Designing a two-helix minibinder against the response regulator HupR1

The target is hydrogenase transcriptional regulatory protein hupR1, from Planctomycetia: MTSRILFVDDEGIVLKSLNRALSTTYDITTAYSAEEALGLLADQKFAVIVTDMRMPGGDGMWLIRKASEICSHCQFIVLTGNCDDATRENAMATGKVFAFLNKPCPIELLEEQIEKAIAARMEAYQV
The starting design is a 63-residue minibinder: GLAELEREKAAVLARLARVDAAAERAQDAGLFTREVRRDFWPQLPDLFRQIREVKEAIRRAQQ

The predicted pose of the binder on its target:
Amino acid sequence: MTSRILFVDDEGIVLKSLNRALSTTYDITTAYSAEEALGLLADQKFAVIVTDMRMPGGDGMWLIRKASEICSHCQFIVLTGNCDDATRENAMATGKVFAFLNKPCPIELLEEQIEKAIAARMEAYQV
Amino acid sequence: GLAELEREKAAVLARLARVDAAAERAQDAGLFTREVRRDFWPQLPDLFRQIREVKEAIRRAQQ
């Protein structure tokens, strides 16, 4: 059983490289914007959503807030380079952010956090 | 300036594209699992960081 992961980033080559790095382990879907990601979340289920915080138009915080309105089981891993405490606190307050990772983030660490998020979700469903 | 930052962004994106293309060629040649983790994965975090830093600098310059 291959877990489905959504990667959200406005730079296509970043998405291509993440897909190349991790597609042997996961079933990866990519989105180039928060709006595109929200559309996918309305129609499909993902074990984890990995999103950049800074994107043109709707940013990662916008995506998390909007996803909270339509997806009760969404789990986010947020990647950021520089983020003030208020932004981090607001994201964490949604209850949807599993991890908030500062950059640079080794791919091994990202994979580890994805596995932890999957395991936590599976435990929640085993009642 | 903004024009200089945009050129810097293009340069970093081009470097990532070259790293990705090298990994693609290795995968097409059958060098996949251990080689990808050993050779490709370590190059990504710093390039991703540089891309995000230059994008933030551009955003600040536009304010």

HupR proteins are bacterial response regulators that control hydrogenase genes. The site is built around one target helix, running from I13 to A21, which offers a mix of nonpolar residues (I13, V14, L18, A21) and positive ones (K16, R20). Beside it lie the acidic loop residues D10 and E11, a second loop from K103 to P106, and the start of another helix at I107. R54, G81 and N82 sit at the edge. The binder covers this surface with two helices joined by a short loop.

Structures and rankings here all come from computation: a prediction model's confidence in the interface was used to judge each change, and nothing was tested in the lab. Each variant was compared with the best design so far, called the template.

The first variant carried W to V at position 41 and E to D at position 56, both on the binder's second helix. W41 lay over the target's A21, L22, I107 and E108, and its side chain hydrogen-bonded to the backbone of A21. E56 sat loosely beside R54. The variant ranked better than the starting design, so both changes were kept and it became the template. V41 now touched only I107, while D56 stayed loosely near R54. Elsewhere, the binder's R37 picked up a hydrogen bond to the backbone of A21, and E24 gained a salt bridge with K16. These new polar contacts may have made up for what the tryptophan gave away, though the two changes were not separated.

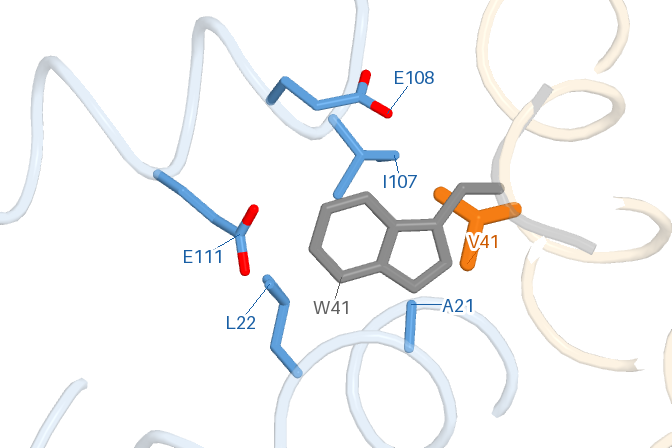
Position 41 after the change from W to V, with the old side chain in gray, the new one in orange, and the target's A21, L22, I107, E108 and E111 in blue. In every panel, a dashed line is a polar contact in that particular model; only those that persist from model to model count as bonds in the text.

Next came F to W at position 40 with L to V at position 44. Both residues face the target from the second helix: F40 rested on S17, R20 and A21, and L44 on S17 and I107. The calculation strongly disfavored this pair, and the template stayed as it was. The model no longer placed the binder with confidence, so no new contacts can be read. One change added bulk and the other removed it, so a poorer fit against the target helix is a plausible reason, but the blame cannot be divided.

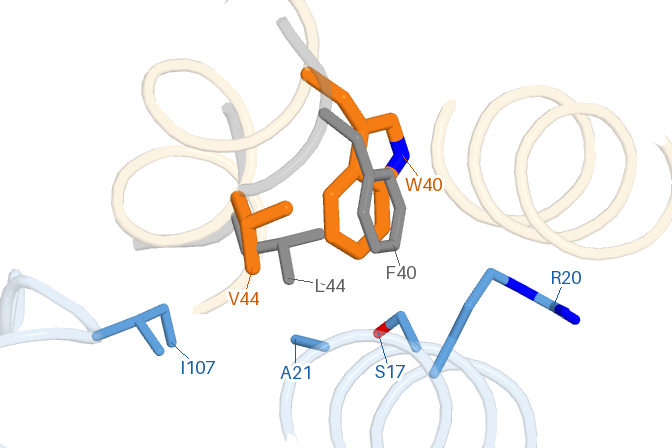
The changes F to W at position 40 and L to V at position 44, laid onto the earlier design's pose, with the target's S17, R20, A21 and I107.

Another variant combined K to N at position 9 with L to Q at position 44. K9, on the first helix, formed a salt bridge with the target's E11, while L44 again covered S17 and I107. This variant ranked far worse and was dropped. Its predicted placement was too uncertain to show what N9 or Q44 did. Asparagine has no charge to pair with E11, and glutamine puts a polar group where leucine met I107; either loss, or both, could have contributed.

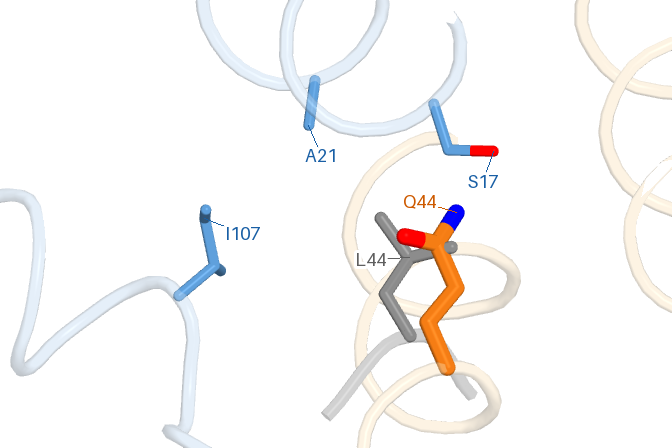
The change from L to Q at position 44, near the target's S17, A21 and I107.

The second helix was altered nearer its end by K to R at position 55 and R to I at position 59. K55 formed salt bridges with both D10 and E11. R59 lay against the target's R54, a neighbor of like charge. The variant ranked worse, and the template was retained. R55 kept its pairing with D10 but turned to D9 and D52 instead of E11, and its side chain also hydrogen-bonded to the backbone of R54. I59 still rested on R54. Having the right charge was apparently not enough at position 55, perhaps because the larger arginine settled among different partners, though the change at 59 may also have mattered.

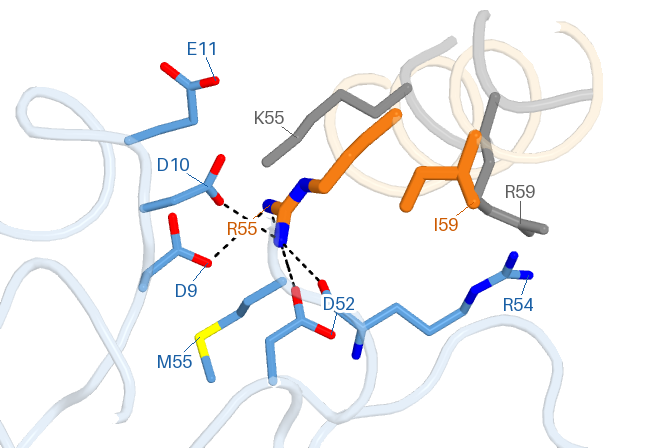
The changes K to R at position 55 and R to I at position 59, with the target's D9, D10, E11, D52, R54 and M55.

The following variant paired A to G at position 23 with V to M at position 41. A23, on the first helix, made only slight contact with R20, and V41 touched I107. The ranking hardly moved, and the template was kept. G23 remained at the fringe of R20, while M41 reached E108 as well as I107. E24 lost its salt bridge with R20, and R52 no longer lay against K103. The extra reach of methionine brought no predicted gain, possibly because of those losses.

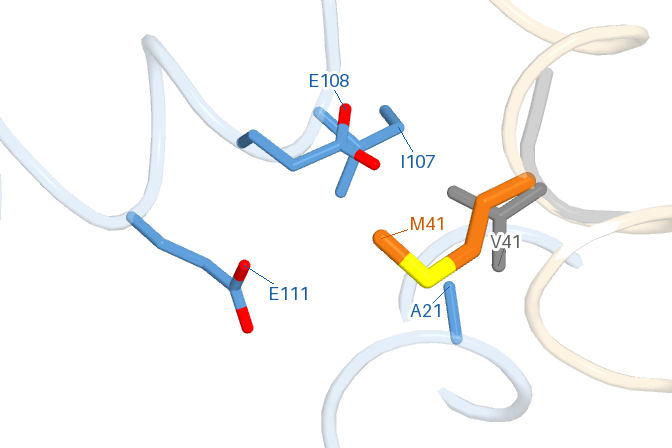
The change from V to M at position 41, beside the target's A21, I107, E108 and E111.

Two charged residues were then altered together: E to L at position 24 and R to E at position 37. E24, on the first helix, formed salt bridges with K16 and R20, and R37, on the second, hydrogen-bonded to the backbone of A21. The variant was strongly disfavored by the calculation, leaving the template unchanged. The model gave no dependable placement for either new side chain. Leucine cannot form salt bridges with K16 and R20, which probably hurt, but the charge reversal at 37 came with it and could matter just as much.

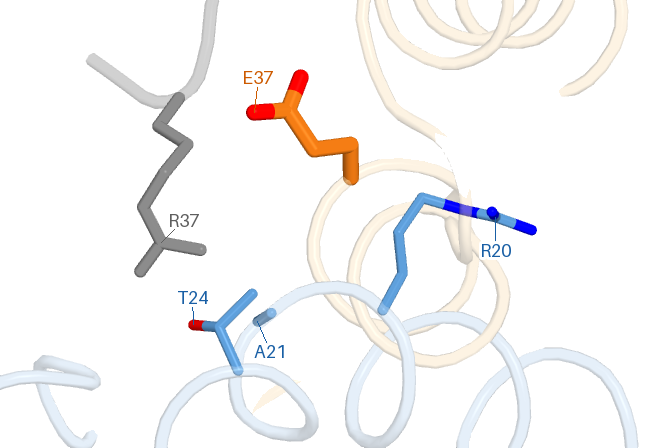
The change from R to E at position 37, laid onto the earlier design's pose, with the target's R20, A21 and T24.

F to Q at position 40 came next, alongside R to E at position 59. F40 still covered S17, R20 and A21, and R59 still sat against R54. This variant fell far below the template and was not carried forward. Q40 had no lasting contact with the target, and the whole binder shifted. E59 did form a salt bridge with R54, and the backbones of the binder's A29 and L31 hydrogen-bonded to S17, but L16 left V14 and A17 left I13. Losing the broad aromatic face of F40 is a likely cause, one that a new salt bridge at the edge did not offset.

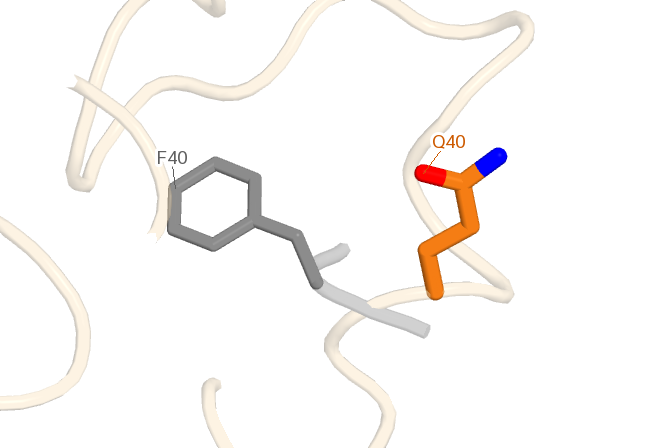
The change from F to Q at position 40, with the old binder laid onto the new pose and no target residue close enough to be drawn.

Another pair on the second helix was P to D at position 45 and K to L at position 55. P45 nestled against P104, C105, P106 and I107, and K55 held its salt bridges with D10 and E11. The result was a far worse ranking, and the template stood. The side chain of D45 hydrogen-bonded to the backbone of I107 but lost the rest of the proline-rich loop, and L55 found no stable partner. Leucine cannot pair with acidic residues, and aspartate is a poor match for a nonpolar surface, so both changes are suspects.

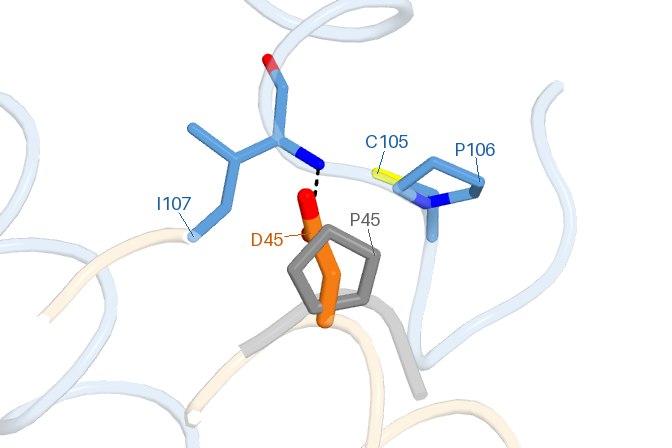
The change from P to D at position 45, with the old binder laid onto the new pose, near the target's C105, P106 and I107.

E to N at position 24 was tried with D to G at position 46. E24 bridged K16 and R20, while D46, on the second helix, only grazed P104. The calculation placed this variant far below the template, which remained in use. N24 kept a hydrogen bond to R20 but lost K16, and G46 had no lasting contact. Nearby, P45 came away from P104 and I107. The missing negative charge at 24 fits the result, as it did with leucine there, but glycine tends to loosen helices and may share the blame.

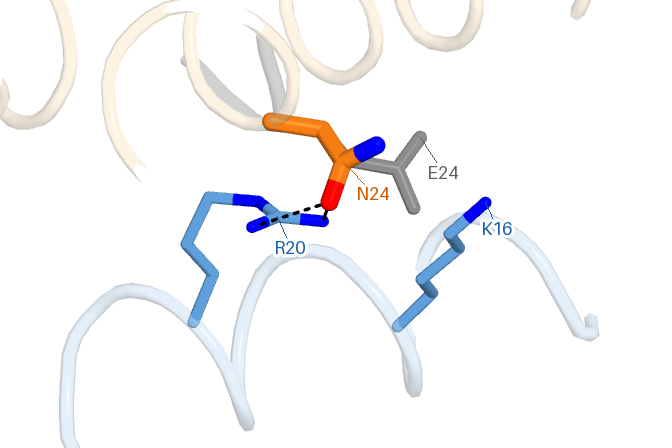
The change from E to N at position 24, with the target's K16 and R20.

Positions 55 and 56 changed together in the next variant, K to Y and D to H. K55 paired with D10 and E11, and D56 sat loosely by R54. This one also ranked far worse, and neither change was kept. Y55 turned to P56 of the target, giving up both acidic partners, while H56 gained a hydrogen bond to R54. The lost salt bridges are the likelier explanation, since the contact made by position 56 actually grew.

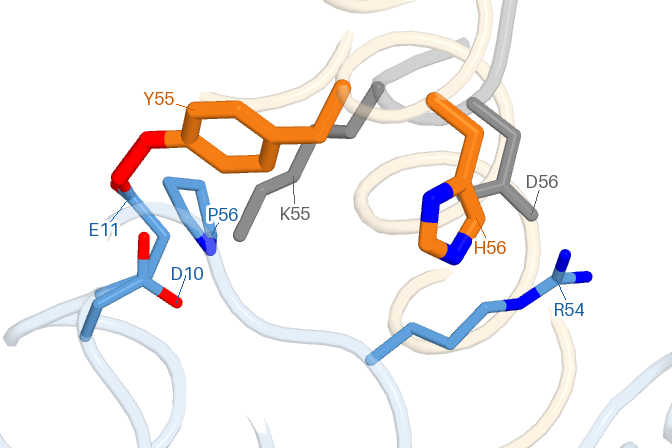
The changes K to Y at position 55 and D to H at position 56, with the target's D10, E11, R54 and P56.

L to R at position 13 was then combined with I to D at position 51. L13, on the first helix, lay against E11, and I51, on the second, came near E11 and V14. The variant was heavily disfavored, and the template held. No trustworthy placement emerged. R13 could in principle have attracted E11, but D51 brought a negative charge close to that same residue and to nonpolar V14, which may have worked against binding in the model.

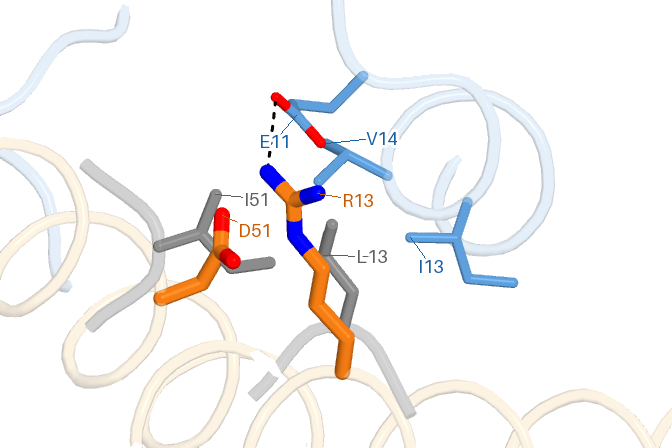
The changes L to R at position 13 and I to D at position 51, with the target's E11, I13 and V14.

A further variant carried R to Q at position 38 and R to S at position 52, both on the second helix. R38 had no steady contact with the target. R52 had several: a salt bridge with the target's D52, a hydrogen bond to the backbone of R54, and an uneasy closeness to K103, which is also positive. The variant ranked better, so both changes were carried forward in a new template. S52 kept just one contact, a hydrogen bond to K103, and Q38 still touched nothing steadily. Relief from the like charges at K103 may explain the gain despite the lost salt bridge, although the part played by position 38 is unknown.

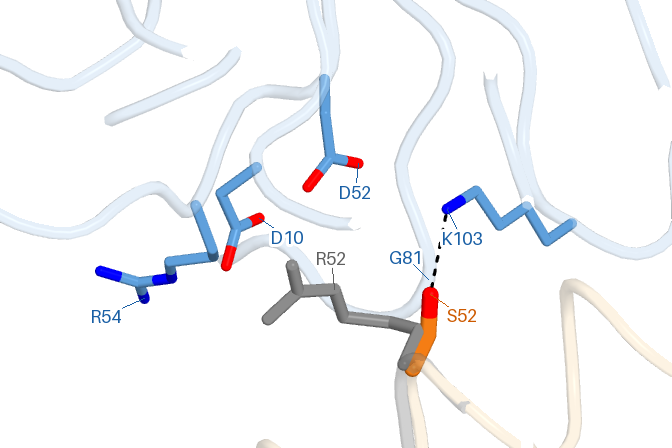
The change from R to S at position 52, with the target's D10, D52, R54, G81 and K103.

On this new template, F to W at position 32 was paired with R to A at position 49. F32, in the loop between the helices, rested on R20, and R49 lay along K103 and P104. The variant ranked about level with the template, which was kept. W32 still covered R20, and A49 still met K103 and P104. One aromatic ring replaced another, and the arginine's charge had no acidic partner to lose, which may be why so little changed.

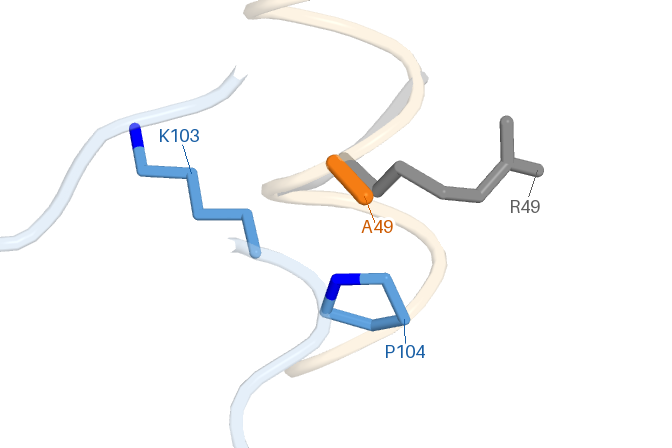
The change from R to A at position 49, near the target's K103 and P104.

F to Q at position 40 returned, this time with R to F at position 49. F40 covered S17, R20 and A21 as before, and R49 touched K103 and P104. The ranking dropped sharply, and the template was unchanged. F49 kept both of its neighbors, but Q40 again had no steady contact, and E24 lost its salt bridges with K16 and R20. Since position 49 held its contacts, the loss of the aromatic ring at 40 is the stronger suspect, as it was beside the change at 59.

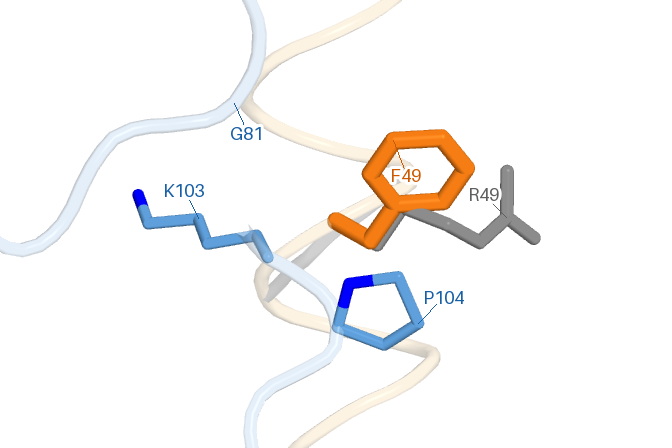
The change from R to F at position 49, with the target's G81, K103 and P104.

R to A at position 49 also reappeared, now with R to Q at position 15. R15, on the first helix, had no steady target contact, and R49 still lay on K103 and P104. The calculation saw essentially no difference, so the template remained. A49 kept both neighbors and Q15 stayed free of the target, which suggests that neither arginine's charge was doing much at the interface.

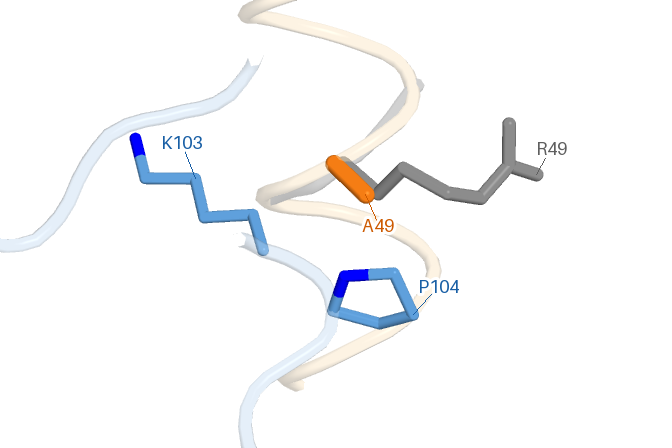
The change from R to A at position 49, in the variant that also carried R to Q at position 15, with the target's K103 and P104.

One more variant brought K to H at position 9 and D to E at position 56. K9 formed its salt bridge with E11, and D56 now hydrogen-bonded to N82. The ranking was nearly identical, and the template was kept. H9 replaced the salt bridge with a hydrogen bond to E11, while E56 made only light contact with R54 and N82. Histidine's continued polar contact with E11 may have softened the loss of lysine.

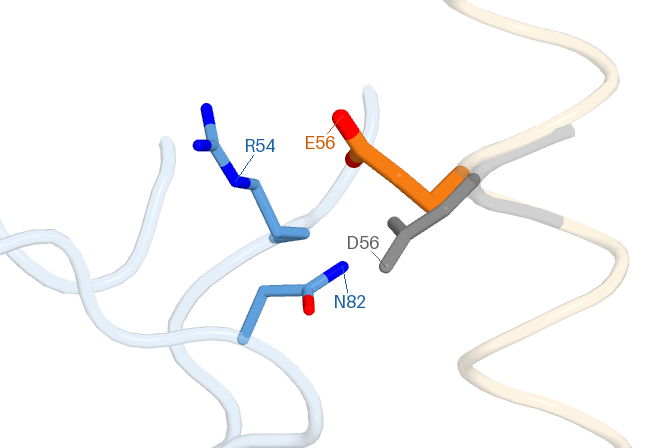
The change from D to E at position 56, with the target's R54 and N82.

The run ended there. The best design overall was the variant with Q38 and S52, which also carried V41 and D56 from earlier. It ranked far better than the starting design, with a confidently predicted interface: GLAELEREKAAVLARLARVDAAAERAQDAGLFTREVRQDFVPQLPDLFRQISEVKDAIRRAQQ

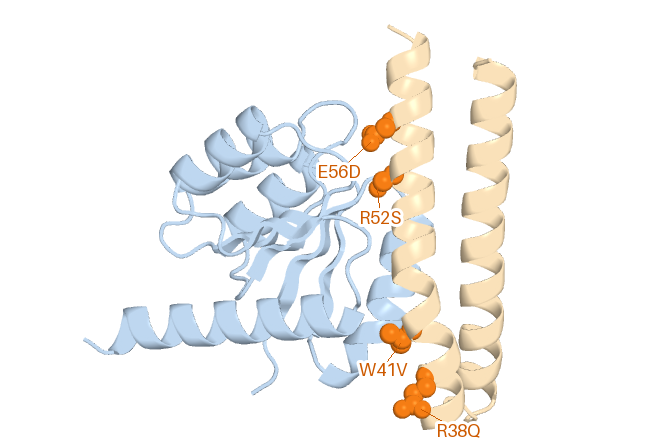
The whole final complex, with the target in pale blue, the binder in pale orange, and the side chains that differ from the start as orange spheres.

What does this target want from a binder? The predictions favor a nonpolar strip on the second helix. Phenylalanine at 40 is the clearest case: tryptophan and glutamine both fared far worse there, always with a second change present. Leucine at 44 and proline at 45 also look worth keeping, against I107 and the proline-rich loop, on evidence that is equally mixed with other changes. Position 41 seems more tolerant, with valine and methionine ranking alike.

Around that strip, charge should mirror the target. Glutamate at 24 suits K16 and R20, and lysine at 55 suits D10 and E11; every replacement tried at either position ranked worse, though never alone. At position 9, a side chain that keeps a polar contact with E11 appears sufficient. Near K103, small side chains did well: serine at 52 came with a gain, and alanine at 49 cost nothing noticeable.

The things to avoid are polar replacements in the nonpolar strip, lost or reversed charges facing K16, R20, D10 and E11, and extra positive charge crowded against K103. New contacts at the edge, such as those with R54, did not make up for losses at the center in these predictions.